# Editing a nanobody against a thioredoxin domain-containing protein

The target, a thioredoxin domain-containing protein from the PVC group: MSVQKIEFTDANFDAETREGLSVVCFEDPLDRECRKEAAFVEKAANTIAERIKLGNCDIENCPTLAERFRVTSIPTILIIRDGKEVERLTGFRHEKALVKHLKKHVGDDLQDL

The starting nanobody, numbered sequentially: QVQLVESGGGLVQAGGSLRLACIASGRTDDIHAMAWFRQAPGKEREFVAAIRIIDEKTYYGESVKGRFTISRDNAKNTVYLQMNRLKPEDTAVYFCAANLNRRFTLRFTEAYAFWGQGTQVTVSS

A model of the two together, with the target as the first chain:
């Protein structure tokens, strides 16, 4: 499945995550491990039956989101369903683990795909 | 280990300026960012400003943005905080801090392994 890629910011976060399934990656783009995690997240999201809004947020450029979600470490991944945080993953995860976590939140009529 | 020593605090009238300095010594090669926090009596430490060493990018707390400037002198392992248009609500103990781990978000105290002892800034009305 293709993903809809978005750069999340303090300004667009609420509007972009209000509906559907969103995956928000808080990161430092200069960090090699964050770049590796972003690649695994994109691969995992492409295997999920539901179309996902996938994007990053450079944590130091998103102070409102950092404070609101209290993102004290990176990488940190938020899974948002219809505007609400349903899961948070801190630290590095490989693709298989990410697929497992994402599948839990796919819409009911897509769970079997 | 890293040692941090602040200087430049003092008493100043509202509308005035102060410049704080923080000198880092010891194992400074591992520092990724340096920051200023402040703490008023009965409050938690509030993020003021940070500077990332690799690219000297700067970040500011909302309450000081546009009035305070963080800068660094590479040759002296020194970070400065220029504080302009000071207000009574800027009164606090100002702490210098050093971040050694890129995995932490710079606006939170959890990012900083080493702290100075602080310097008092008092802004009279």
């Amino acid at each position: 499945m293709s993903v809809q890629k978005i750069e999340f910011t303090d300004a667009n976060f609420d509007a972009e995550t209000r509906e559907g399934l969103s995956v928000v990656c808080f990161e430092d783009p200069l960090d090699r491990e964050c770049r590796k995690e972003a690649a695994f997240v994109e691969k995992a999201a492409n295997t999920i039956a539901e179309r996902i809004k996938l994007g990053n947020c450079d944590i130091e450029n998103c102070p409102t989101l950092a404070e609101r979600f209290r993102v004290t470490s990176i990488p940190t991944i938020l899974i948002i369903r219809d505007g609400k945080e349903v899961e948070r993953l801190t630290g590095f995860r490989h693709e298989k683990a990410l697929v497992k976590h994402l599948k839990k939140h796919v819409g009911d009529d897509l769970q079997d795909l | 280990q890293v040692q941090l020593v602040e200087s430049g605090g003092g008493l100043v009238q509202a509308g005035g300026s102060l410049r704080l300095a923080c000198i880092a010594s010891g194992r400074t090669d591992d520092i990724h960012a340096m920051a200023w926090f402040r703490q008023a009596p009965g409050k938690e430490r509030e993020f003021v400003a940070a500077i990332r060493i690799i690219d000297e990018k700067t970040y500011y707390g909302e309450s000081v943005k546009g009035r305070f400037t963080i800068s660094r002198d590479n040759a002296k392992n020194t970070v400065y905080l220029q504080m302009n248009r000071l207000k009574p609500e800027d009164t606090a103990v100002y702490f210098c801090a050093a971040n050694l781990n890129r995995r932490f978000t710079l606006r939170f105290t959890e990012a900083y392994a080493f702290w100075g002892q602080g310097t008092q800034v008092t802004v009279s009305s």

Every structure and outcome here comes from computer prediction, with nothing measured in a lab.

## CDR3 facing the target's D31 and S73

Does R102→P help, hurt or make no difference? The binder's R102 forms salt bridges with the target's D28 and D31.

Result: It is predicted to hurt, so the starting nanobody remains the working design. Proline makes no lasting contact, and losing the charge or stiffening the loop could explain the drop.

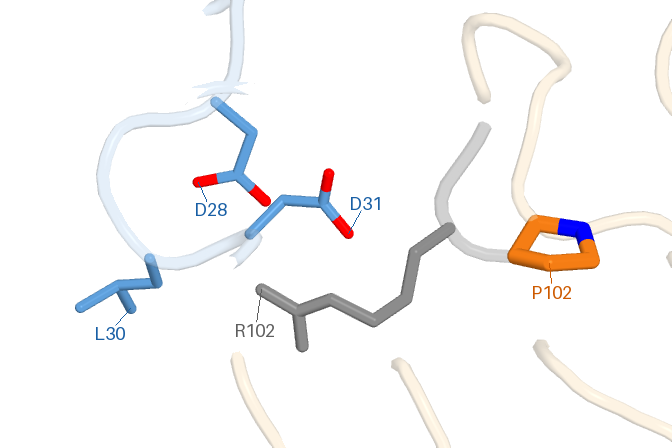
R102→P near target D28 and D31, with the old side chain gray, the new one orange and target residues blue. In every panel, a dashed line is a polar contact in that particular model; a bond that most other predictions lack is treated as absent in the text.

Does R103→L/F104→I qualify as an improvement? R103 pairs with the target's D31 and E33 and bonds backbone to backbone with I74. F104 only grazes E60, T72 and S73.

Result: It doesn't; predicted binding falls sharply. The mutant has no reliable modelled placement, and either edit could be responsible.

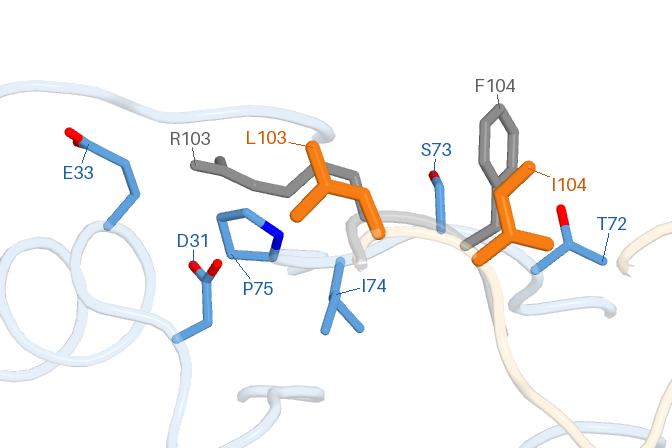
R103→L/F104→I beside target D31, E33, S73 and I74.

How does F104→V/L106→F bind compared with the working design? F104 has only its light contacts, while L106 rests on the target's E60 and hydrogen-bonds to it through the binder's backbone.

Result: It is predicted to bind much more weakly, with no trustworthy arrangement on the target. Valine may constrain the backbone, or phenylalanine may crowd E60.

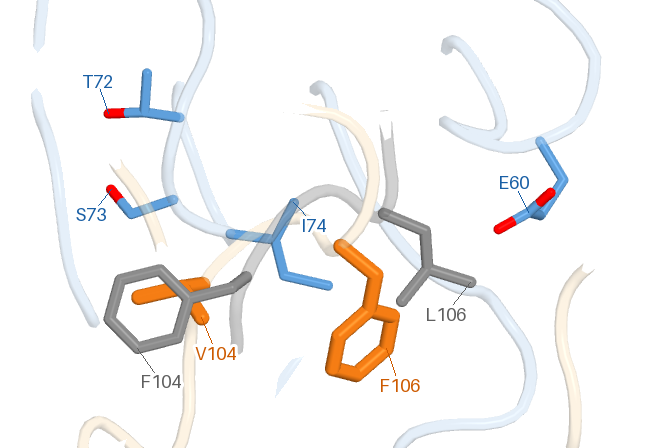
F104→V/L106→F beside target E60, T72 and S73.

## Position 103 and CDR2

Does D55→N/R103→K bring stronger binding? D55, in CDR2, brushes the target's L30, and R103 engages D31, E33 and I74.

Result: Yes, predicted binding is stronger, and this becomes the working design. N55 still brushes L30, and K103 keeps arginine's contacts, so these do not explain the gain. Removing a negative charge near an acidic surface may help, but neither edit is tested alone.

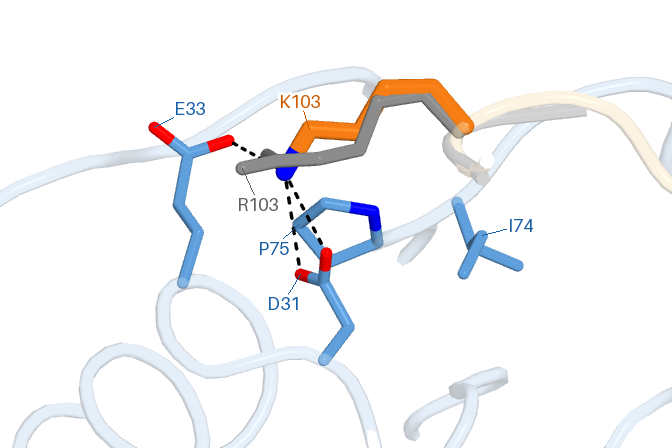
R103→K beside target D31, E33 and I74.

Is R52→A/K103→F predicted to strengthen or weaken binding? R52 forms a salt bridge with the target's D28, and K103 with D31 and E33.

Result: Neither; predicted binding stays about the same, and the edits are not kept. A52 loses contact, while F103 lies against D31, I74 and F92 and retains the backbone bond. The binder's R102 gains a bridge to D31, and F104 settles onto S73. These gains may offset the lost charge pairs.

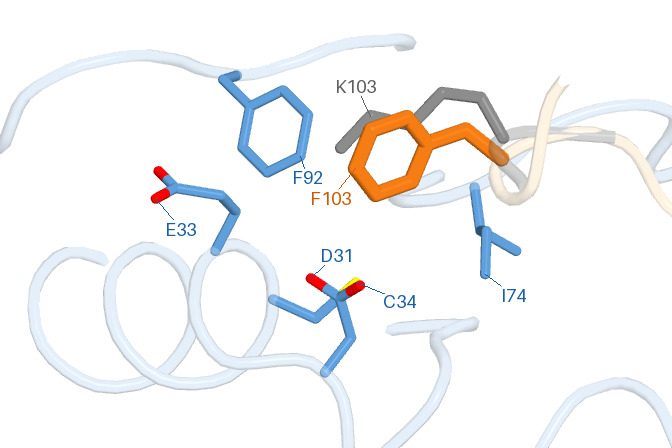
K103→F among target D31, E33, I74 and F92.

## The middle of CDR3

Is F104→L helpful, harmful or neutral? The phenylalanine only skims the target's E60, T72 and S73.

Result: Helpful, by prediction, and L104 joins the working design. Leucine packs against S73, and the binder's T105 gains hydrogen bonds to the backbone of T72 and S73. The smaller, more flexible side chain probably lets the loop sit closer.

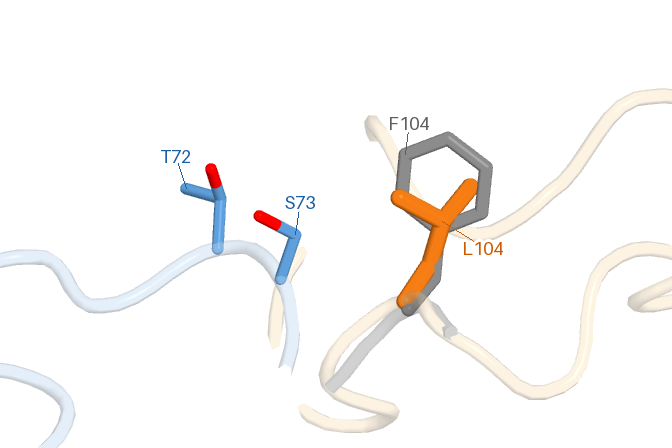
F104→L beside target T72 and S73.

If only gains count, does R102→I/F108→Y qualify? R102 now only grazes the target's D31 and I74, while F108 nestles against A66, E67, R70, V71 and T72.

Result: It doesn't; expected binding drops steeply, and no dependable complex emerges. Tyrosine's hydroxyl may not fit this snug site, though isoleucine at 102 could also be the cause.

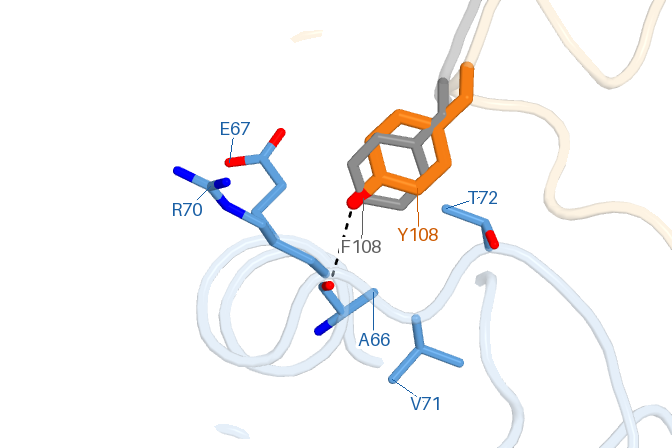
F108→Y among target A66, E67, R70, V71 and T72.

How does L104→G/T105→Y compare with the working design? L104 rests on the target's S73. T105 sits against I59 and T72 and hydrogen-bonds to the backbone from V71 to S73.

Result: It is predicted to bind far more weakly, without a credible placement. Glycine removes packing and tyrosine adds bulk in a close fit, so either could be disruptive.

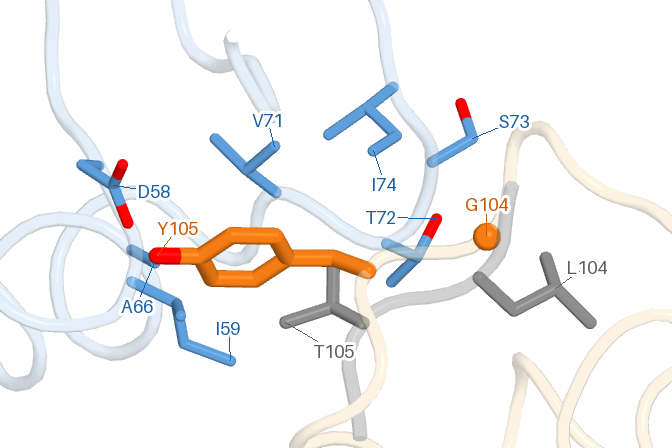
L104→G/T105→Y near target I59, V71, T72 and S73.

Does L104→G alone give stronger binding? This removes the side chain lying on the target's S73.

Result: No, predicted binding weakens greatly, again with no reliable placement. Leucine probably both supplies packing and steadies the loop. Since glycine alone suffices for the loss, the previous mutant says little about Y105.

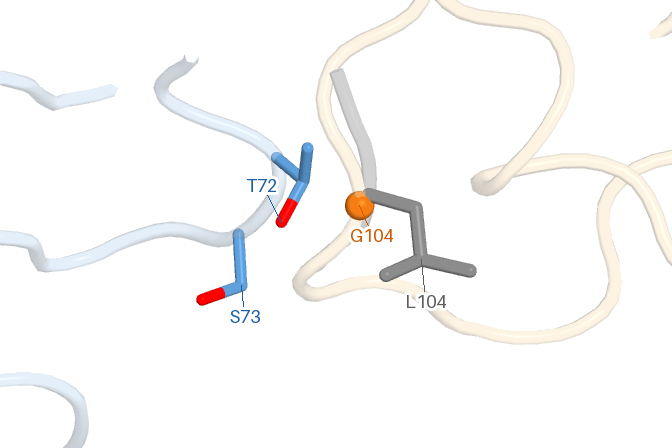
L104→G beside target T72 and S73.

## CDR2 and the charged contacts

Should E56→D strengthen or weaken binding? The binder's E56 has no persistent contact with the target.

Result: Neither; predicted binding is about level, and E56 stays. Aspartate also makes no lasting contact and carries the same charge, which likely explains the indifference.

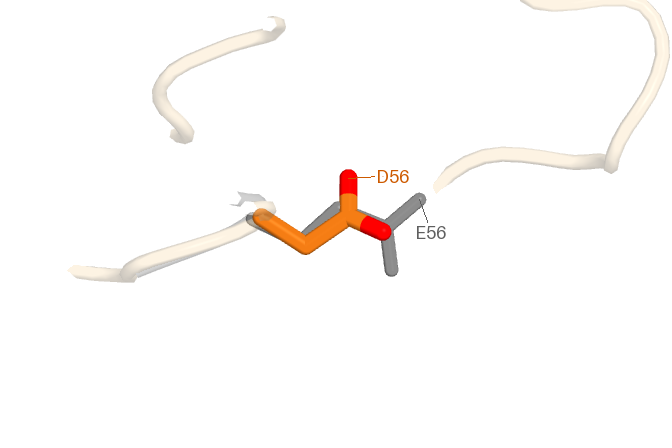
E56→D, with no target residue close enough to draw.

How does R52→H/E110→K rate: helpful, harmful or neutral? R52 pairs with the target's D28, and E110 with its R70.

Result: Very harmful, according to the prediction. H52 hardly reaches D28, and K110 lies on T72 instead of pairing with R70. The binder's R107 shifts from E67 to E60, and its K57 picks up the target's D58. Putting a positive charge near R70 plausibly displaces the loop, although both edits cost a salt bridge.

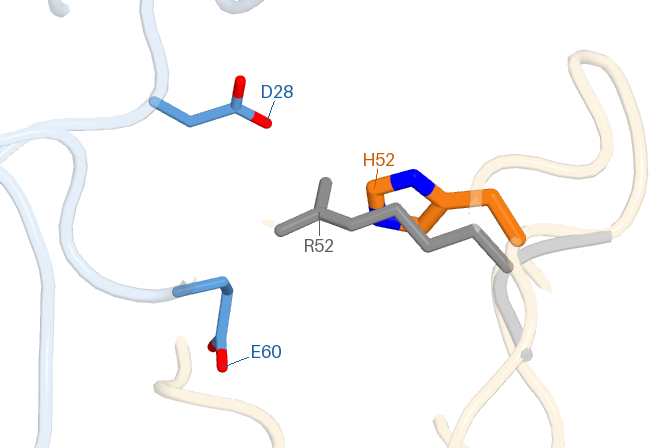
R52→H near target D28 and E60.

Does R52→K/K103→H earn a place as an improvement? R52 bridges to the target's D28. K103 bridges to D31 and E33 and bonds to the backbone of I74.

Result: It does; predicted binding goes up, making this the working design. K52 keeps the D28 bridge. H103 hydrogen-bonds to D31, packs against E33, I74 and F92, and retains the backbone bond. A polar ring may suit this partly acidic, partly hydrophobic site, though K52 could share the credit.

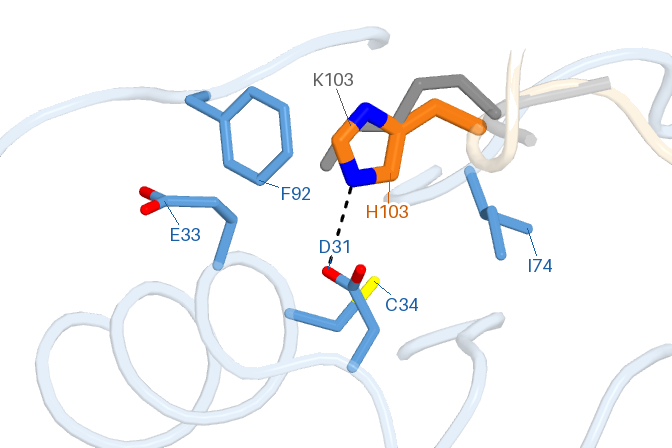
K103→H among target D31, E33, I74 and F92.

## CDR3 along the target's loops and helices

How well does H103→K/T105→I bind relative to the working design? H103 touches the target's D31, E33, I74 and F92, while T105 bonds to the V71–S73 backbone.

Result: Far more weakly, the prediction says, and its position on the target is uncertain. Lysine served at 103 earlier, so suspicion falls mainly on isoleucine, which lacks threonine's hydrogen-bonding hydroxyl.

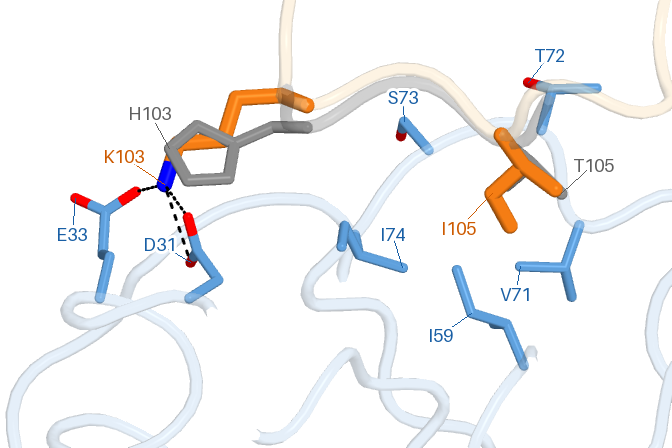
H103→K/T105→I near target D31, E33 and V71 through I74.

Does Y59→R/R107→K lead to tighter binding? The binder's Y59 leans on the target's E60, and R107 lies against P63 and E67, forming a salt bridge with the latter.

Result: No, modelled binding is much weaker. R59 adds a bridge to E60, and K107 keeps the one to E67 and bonds to P63's backbone. However, T105 loses hydrogen bonds to T72 and S73, and L106 loses its bond to E60. An extra charge pair apparently cannot make up for an unseated loop.

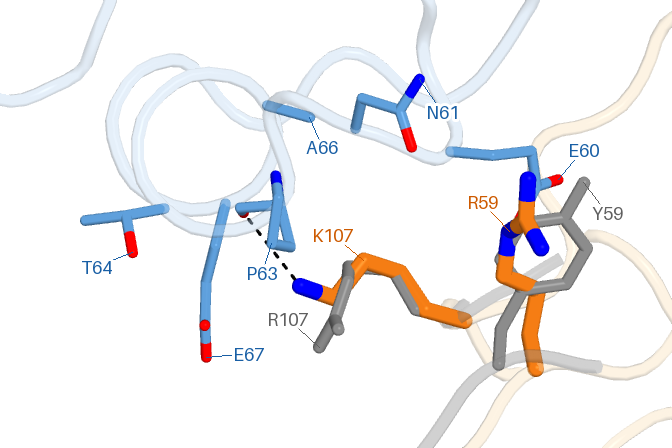
Y59→R/R107→K near target E60, P63 and E67.

Is H103→G/E110→D expected to strengthen or weaken binding? H103 fills the site between the target's D31, E33, I74 and F92, and E110 pairs with R70.

Result: It is expected to weaken it greatly. G103 retains only the backbone bond to I74. D110, seemingly too short to reach R70, just brushes T72. Both losses may contribute.

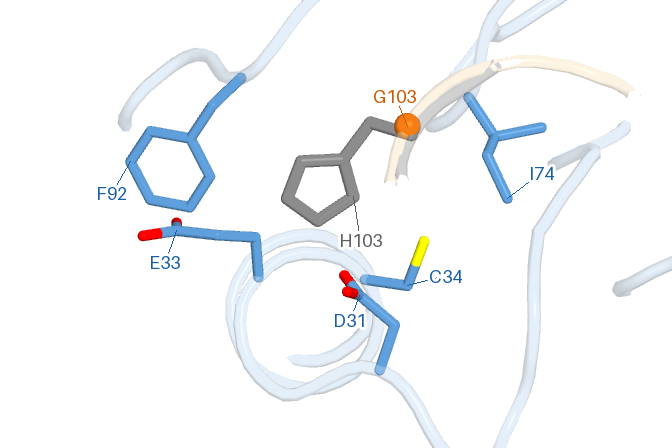
H103→G near target D31, E33, I74 and F92.

Will L104→F/R107→W help, hurt or change nothing? L104 packs against the target's S73, and R107 against P63 and its charge partner E67.

Result: It is predicted to hurt badly. F104 only skims T72 and S73, and T105 loses the bonds it gained with leucine. W107 lies on the target's I59 and P63 with no E67 bridge. The binder's K52 leaves D28 for E60, which K57 and Y59 also bond to, suggesting that the whole nanobody shifts.

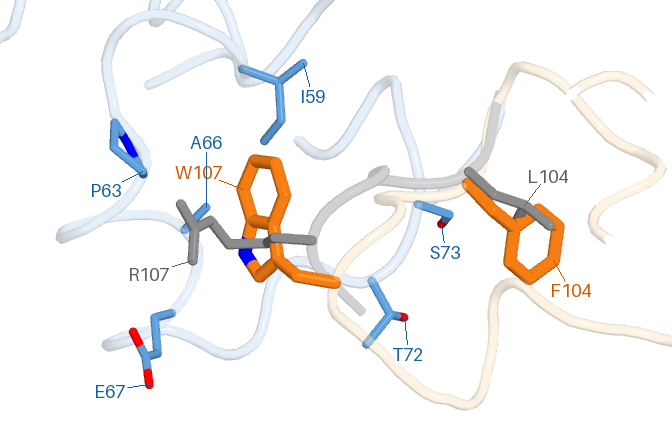
L104→F/R107→W near target I59, P63, E67 and S73.

Does R102→K/T105→R make the cut as a gain? R102 bridges to the target's D31 in this design, and T105 fits against I59 and the V71–S73 backbone.

Result: It doesn't; predicted binding plunges, and no convincing complex forms. Lysine preserves the charge at 102, so a long arginine in threonine's small space is the likelier, though unproven, cause.

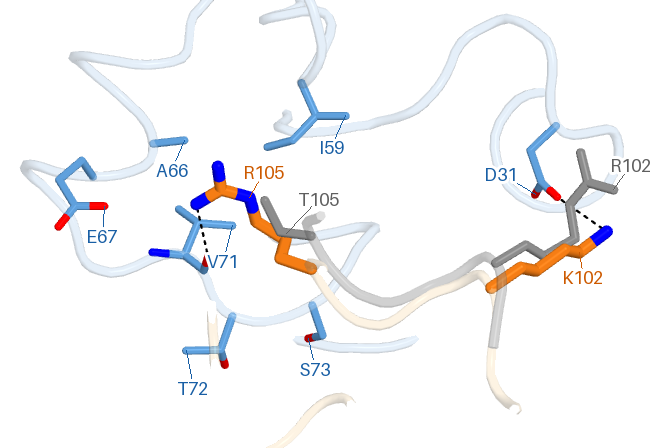
R102→K/T105→R near target D31, I59 and V71 through S73.

How does N55→T/R107→G bind beside the working design? N55 lightly touches the target's L30, and R107 engages P63 and E67.

Result: It is predicted to bind much more weakly. Neither new residue holds a contact, and the binder's L106 lets go of E60 while K52 gains a bridge to it. Losing arginine's packing and charge probably matters more than the faint contact at 55.

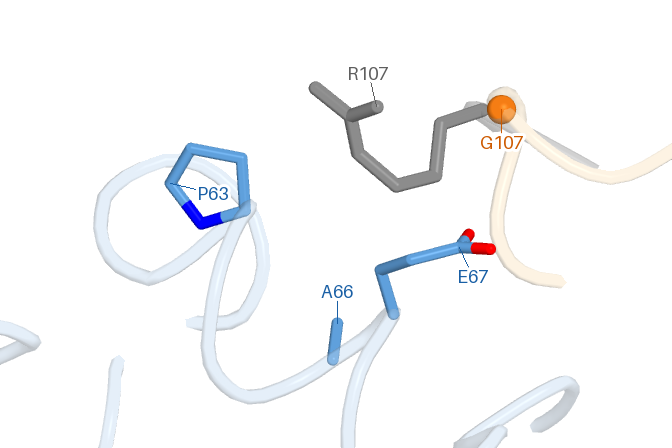
R107→G near target P63, A66 and E67.

## What the target wants from a binder

The best design carries R52→K/D55→N/R103→H/F104→L and is predicted to bind far better than the start: QVQLVESGGGLVQAGGSLRLACIASGRTDDIHAMAWFRQAPGKEREFVAAIKIINEKTYYGESVKGRFTISRDNAKNTVYLQMNRLKPEDTAVYFCAANLNRHLTLRFTEAYAFWGQGTQVTVSS

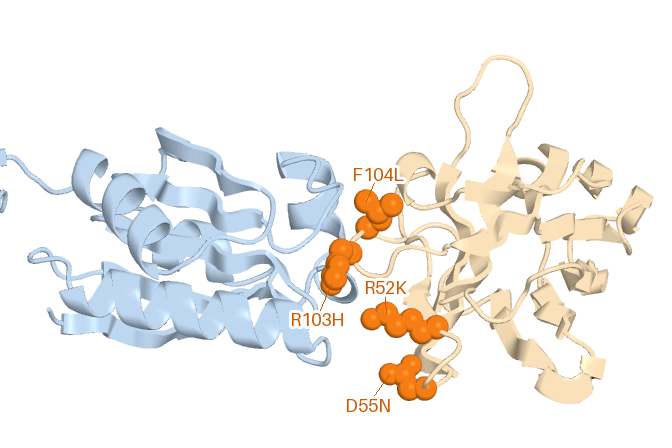
The final complex, with the target pale blue, the binder pale orange and side chains that differ from the start as orange spheres.

The predictions favor a CDR3 seated closely along the target's V71–I74 backbone. They favor a polar ring at binder position 103, leucine at 104 against S73, and a small hydrogen-bonding threonine at 105. L106 and Y59 cover the target's E60, while F108 fills the site formed by A66, E67 and R70–T72.

Around this core, they favor complementary charges: K52 for the target's D28, R102 for D31, R107 for E67, and a full-length glutamate at 110 for R70. Position 103 tolerates several side chains, and 56 accepts either acid.

The clearest things to avoid are proline at 102 and glycine at 104. Larger residues at 105 and replacements at 106, 107, 108 or 110 also accompany large predicted losses, but only in paired edits, so their individual effects remain uncertain.